The target was a Bro-N domain-containing protein from Rhizobium.

Target sequence: MNTVTCHGHTIRMLNISGTIWIAAPDALRALGVDIARKGASVHLQKLPRTEVRLVTSSQYPDLFAGRRGNPRMNLVTEQGLALLREQSGKFCAG

Starting nanobody, numbered sequentially along the chain: QVQLVESGGGLVQVGGSLRLSCVVSGSIPSVNTMGWYRQAPGKRREMVADILTIGYPYYAGSVKGRFTISRDNAKKTSYLQMNNVKPEDTGVYYCRLKSGSEYWGQGTQVTVSS

None of these binders was made or tested, so every structure and binding effect here is a prediction.

## Tryptophans at 50 and 58

We began in the binder's CDR2, with D50W and Y58W. Asp50 had hydrogen-bonded to the target's Asn15 and touched Ile20. Tyr58 had rested against the target's Asn2, Met13, Leu14, Asn15 and Ile20, with a hydrogen bond to the Asn15 backbone.

The calculation strongly disfavored this candidate and found no reliable binding arrangement. Perhaps two bulky rings were too much for the same patch of strands.

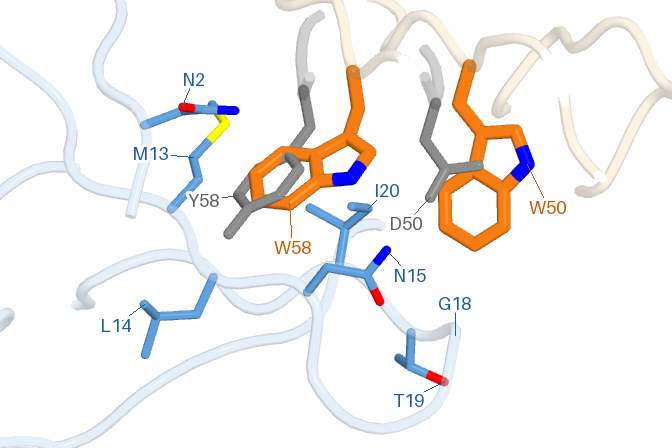
D50W and Y58W near target Met13, Asn15 and Ile20, with old side chains gray, new ones orange and target residues blue. Dashes in these pictures mark polar contacts in a single prediction; the discussion ignores those that don't recur across predictions.

## Isoleucine at 59

Next came Y59I, at a residue whose backbone had hydrogen-bonded to the target's Asn2.

It came out far behind the starting design in the prediction, without a dependable pose. Isoleucine offers the same backbone groups, so the contacts did not explain the result.

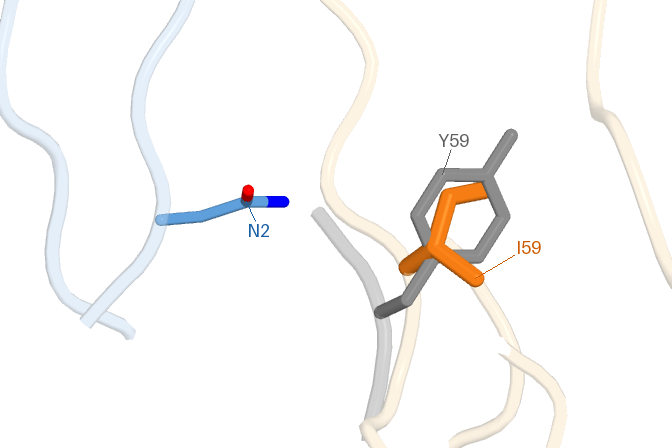
Y59I beside target Asn2.

## Phenylalanine at 50, asparagine at 58

D50F and Y58N again replaced the two binder residues that met the target's Asn15 and Ile20.

The pair was expected to reduce affinity sharply, and the complex became uncertain. Asparagine probably covered too little of the surface, although phenylalanine could also have been responsible.

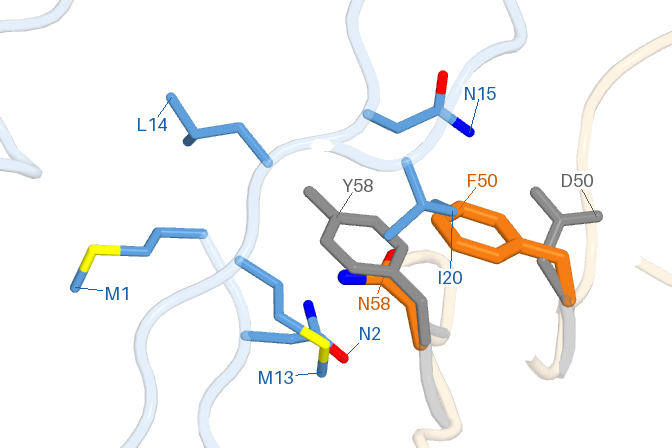
D50F and Y58N laid onto the earlier design's pose, near target Met13, Asn15 and Ile20.

## Threonine out at 33, in at 58

This candidate combined T33L, at a CDR1 position with no lasting target contact, and Y58T, at the tyrosine spanning the target's strands.

It too was heavily disfavored by the calculation, and no trustworthy pose emerged. I would suspect the missing ring, though the two mutations were not separated.

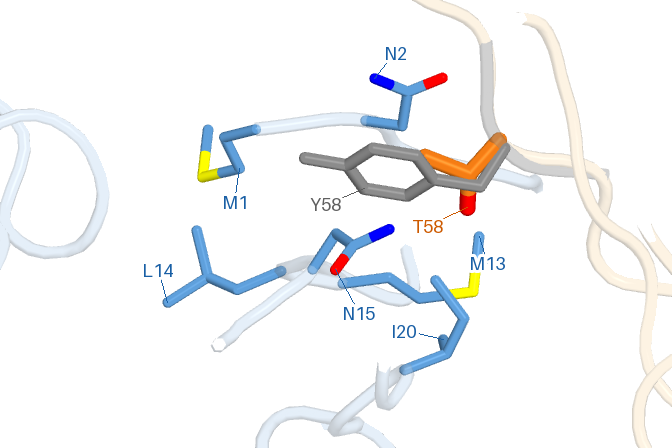
Y58T laid onto the earlier design's pose, near target Asn2, Met13 and Asn15.

## Serine at 58

What about position 58 alone? Y58S put a small polar residue where tyrosine had touched the target's Met13 through Asn15.

A large drop in affinity was expected, and the binder's placement was unresolved. Serine retained a hydroxyl but lacked tyrosine's reach and flat face, which suggested that the ring mattered.

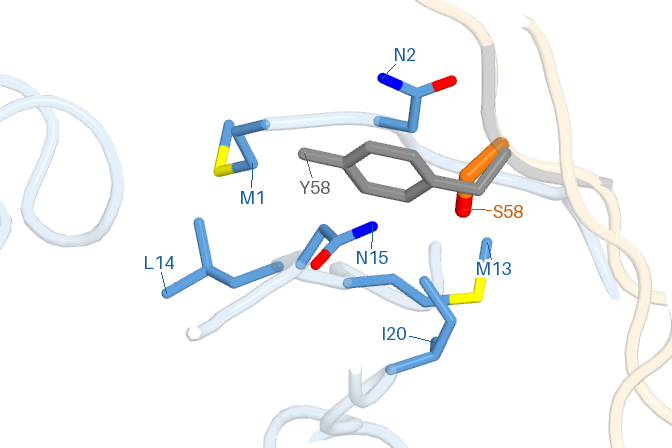
Y58S laid onto the earlier design's pose, near target Met13, Leu14 and Asn15.

## Isoleucine at 50, histidine at 96

D50I came with R96H in CDR3. Asp50 had bonded to the target's Asn15, and Arg96 to the backbone of its Gly18.

This candidate came out behind in the prediction. Ile50 still touched Ile20, but both hydrogen bonds disappeared, and His96 made no persistent contact, plausibly because it was too short. A new bond from the binder's Lys98 to the target's Thr19 apparently did not compensate.

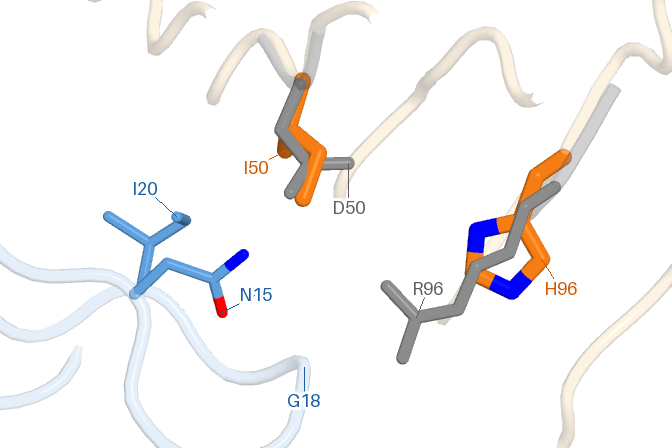
D50I and R96H with target Asn15, Gly18 and Ile20.

## Phenylalanine at 56

Y56F removed just a hydroxyl from the CDR2 ring that lay against the target's Val4, Ile11 and Met13.

The calculation favored it. Phe56 kept those neighbors and added the target's Cys6 and Phe91, while the binder's Ile54 settled against the target's Glu78. These surroundings were largely nonpolar, and burying an unpartnered hydroxyl costs energy, so the plain ring probably suited them better. This candidate became the running best.

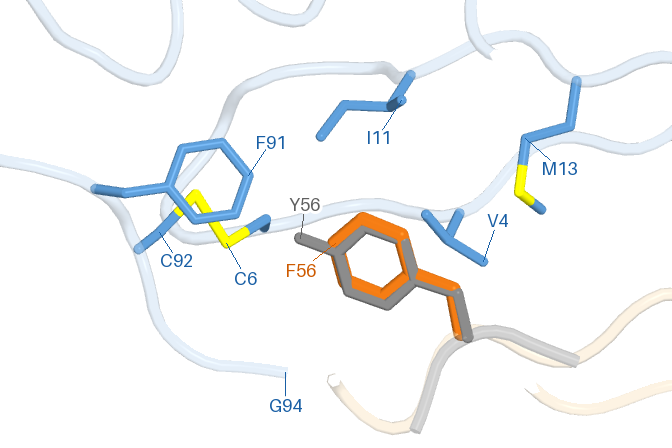
Y56F among target Val4, Cys6, Ile11, Met13 and Phe91.

## Alanine at 57, phenylalanine at 58

With Phe56 in place, we turned to P57A and Y58F. Pro57 had touched the target's Val4, and Tyr58 had bonded to its Asn15 backbone.

The prediction put this pair far behind the running best. Ala57 only grazed Asn2 and Met13, while Phe58 kept its packing but lost the bond. Elsewhere, the binder's Leu52, Ile54 and Phe56 lost touch with Ile22, Glu78 and Cys6, respectively. Removing the rigid proline may have loosened CDR2.

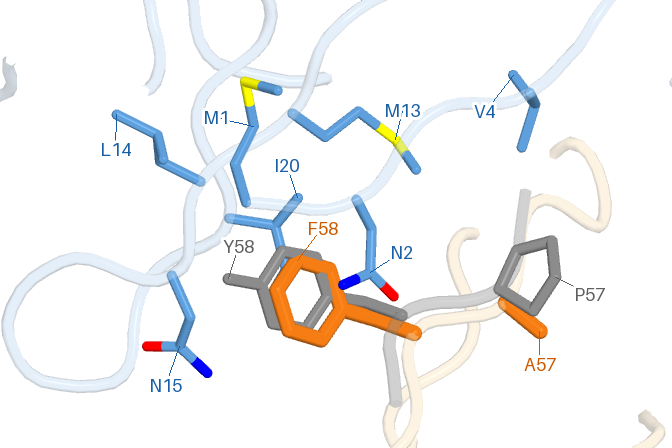
P57A and Y58F near target Asn2, Val4, Met13 and Asn15.

## Methionine at 52, tyrosine at 56

L52M changed a leucine nestled against the target's Ile20, Ile22 and Glu78. Alongside it, F56Y returned the hydroxyl to the nonpolar patch around the target's Ile11.

Together they were expected to reduce affinity greatly. Met52 kept leucine's partners, but Tyr56 lost Cys6 and Ile11. The binder's Thr53 lost a hydrogen bond to Glu78, and Tyr58 lost its bond to Asn15 while reaching the target's Met1. The hydroxyl was a plausible culprit, though it did not act alone.

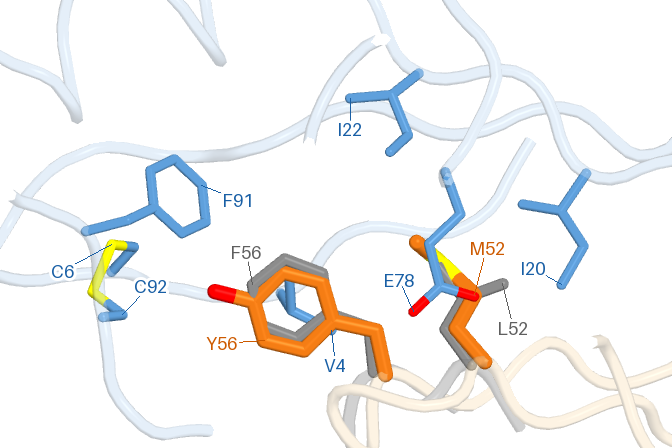
L52M and F56Y with target Val4, Ile20, Ile22, Glu78 and Phe91.

## Tyrosine at 52, histidine at 58

L52Y and Y58H altered two binder residues that both leaned on the target's Ile20.

This candidate was strongly disfavored by the calculation, with no convincing complex. A rigid tyrosine might have crowded leucine's site, and histidine offered less surface at 58.

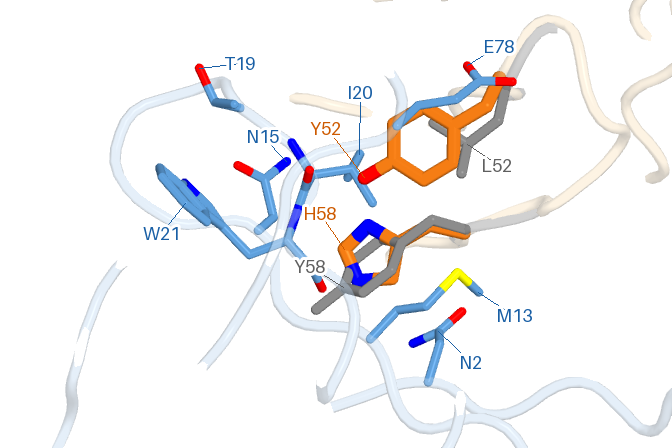
L52Y and Y58H laid onto the earlier design's pose, near target Asn15, Ile20 and Glu78.

## Lysine at 52

L52K placed a positive charge where leucine had met the target's Ile20, Ile22 and Glu78.

It fell far behind in the prediction, and the pose became unreliable. Even with a glutamate nearby, holding a charge against the isoleucines was probably too costly.

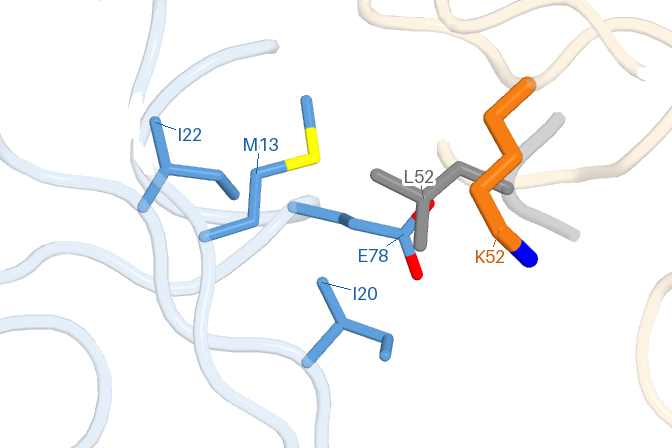
L52K near target Met13, Ile20, Ile22 and Glu78.

## Arginine at 31, tryptophan at 58

V31R replaced the CDR1 valine touching Glu78 and Gln79 on the target's helix, while Y58W enlarged the ring over its strands.

Expected affinity fell steeply, and no clear binding mode remained. Both candidates carrying Trp58 had now lost their pose, hinting at a size limit, but arginine's part was unknown.

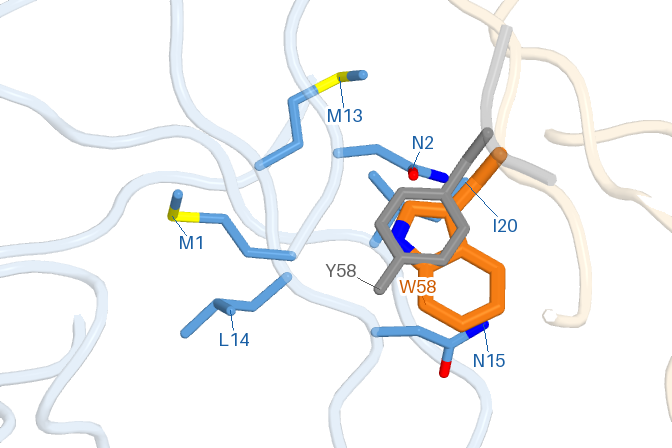
Y58W near target Asn2, Met13, Asn15 and Ile20.

## Aspartate at 52, leucine at 58

L52D introduced an acid where leucine had touched the target's Ile22 and Glu78, and Y58L removed the ring beside its Met13.

The calculation disfavored this by a wide margin and could not place the binder reliably. Aspartate may have been repelled by Glu78, and leucine could not have made tyrosine's hydrogen bond.

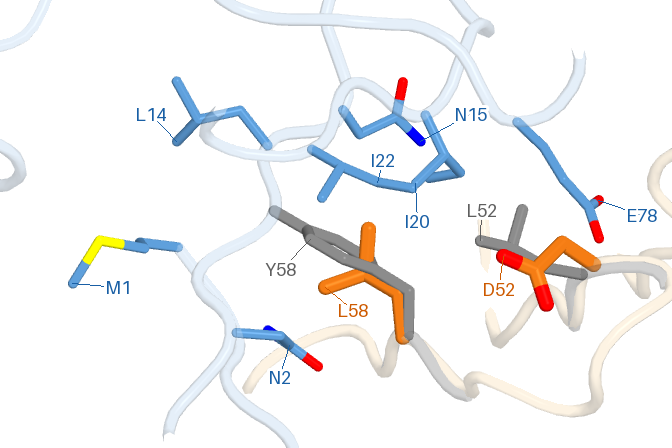
L52D and Y58L laid onto the earlier design's pose, near target Asn15, Ile20, Ile22 and Glu78.

## Methionines at 50 and 52

D50M and L52M changed Asp50, which had bonded to the target's Asn15, and Leu52, which had shared its contact with Ile20.

This pair was expected to enhance affinity. Met50 gave up the hydrogen bond but packed against Asn15 and Ile20, and Met52 retained Ile20, Ile22 and Glu78. The binder's Tyr58 reached Met1, while Ile54 lost its packing on Glu78. Flexible, uncharged side chains may have molded around Ile20 better, though neither mutation could claim the credit alone. Both joined Phe56 in the new running best.

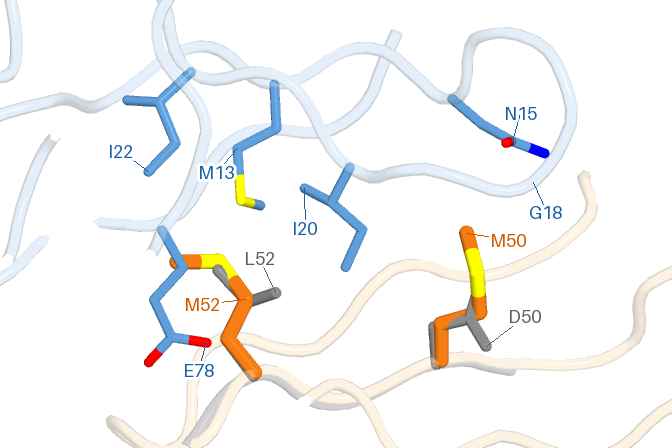
D50M and L52M with target Asn15, Ile20, Ile22 and Glu78.

## Serine at 53, phenylalanine at 58

Then came T53S and Y58F. Thr53 had bonded to the target's Glu78 through both backbone and side chain, and Tyr58 to its Asn15 backbone.

The calculation was essentially indifferent. Ser53 preserved the bonds to Glu78, while Phe58 lost the Asn15 bond and the Met1 contact but kept its other packing. Here the ring seemed to matter more than its hydroxyl, which cast more suspicion on P57A in the earlier pairing. Neither mutation was kept.

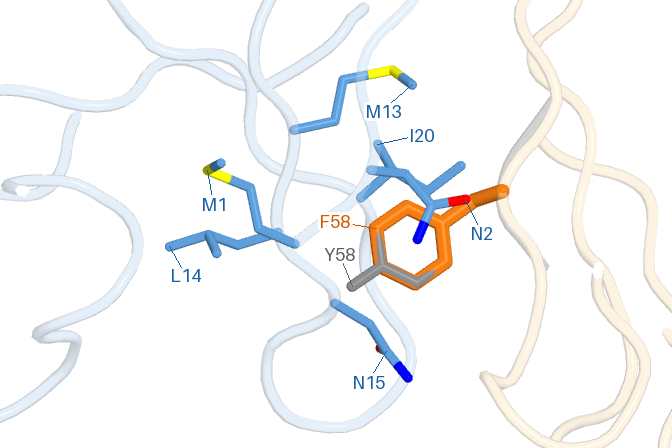
Y58F near target Asn2, Met13, Asn15 and Ile20.

## Histidine at 58, phenylalanine at 59

Y58H and Y59F replaced adjacent tyrosines, the first spread across the target's strands and the second bonded through its backbone to the target's Asn2.

They came out behind in the prediction. His58 lost Met1, yet kept the Asn15 bond and added one to Asn2, and Phe59 kept its backbone bond. The contacts gave no clear explanation, though the smaller, more polar ring may have packed less well.

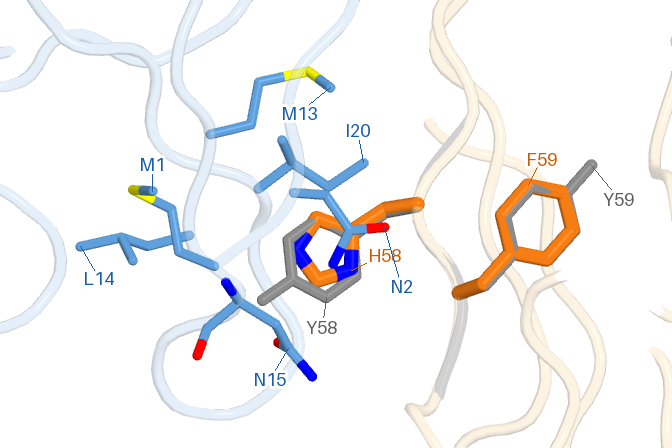
Y58H and Y59F near target Met1, Asn2, Met13 and Asn15.

## Threonine at 31

V31T put a similarly shaped polar residue where valine had touched the target's Glu78 and Gln79.

Expected affinity was about unchanged. Thr31 kept both neighbors and added a hydrogen bond to Gln79, perhaps only repaying the cost of taking its hydroxyl out of water. Valine stayed.

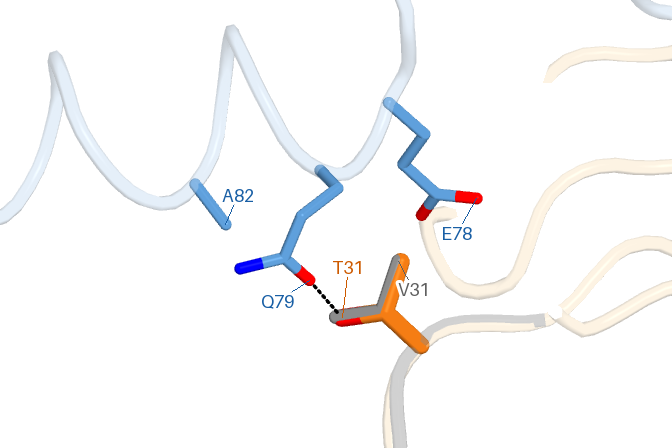
V31T beside target Glu78, Gln79 and Ala82.

## What the predictions favored

The overall best design carried D50M, L52M and Y56F. It came out far ahead of the start in the prediction, with a confidently modelled interface.

Final sequence: QVQLVESGGGLVQVGGSLRLSCVVSGSIPSVNTMGWYRQAPGKRREMVAMIMTIGFPYYAGSVKGRFTISRDNAKKTSYLQMNNVKPEDTGVYYCRLKSGSEYWGQGTQVTVSS

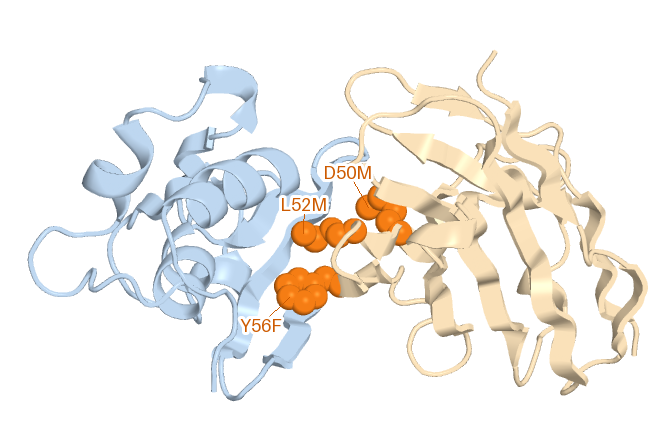
The whole final complex, with the target pale blue, the binder pale orange and side chains that differ from the start as orange spheres.

So what did this target want? The predictions favored a largely nonpolar CDR2 laid across its strands. That meant phenylalanine at binder position 56, against the target's Val4, Ile11, Met13 and Phe91, and methionines together at 50 and 52, around its Ile20. Position 58 appeared to need a six-membered aromatic ring, with tyrosine retained and phenylalanine tolerated in one pairing.

Hydrogen bonds framed that core. A small hydroxyl-bearing residue at 53 and the backbone of Ile54 held the target's Glu78, the Tyr59 backbone met Asn2, and Arg96 reached Gly18. Position 31 accepted valine or threonine.

The clearest things to avoid, going by single mutations, were lysine at 52, serine at 58 and isoleucine at 59. Paired mutations also argued, less firmly, against large rings at 50 or 52, aspartate at 52, tryptophan or histidine at 58, and giving up Pro57 or Arg96.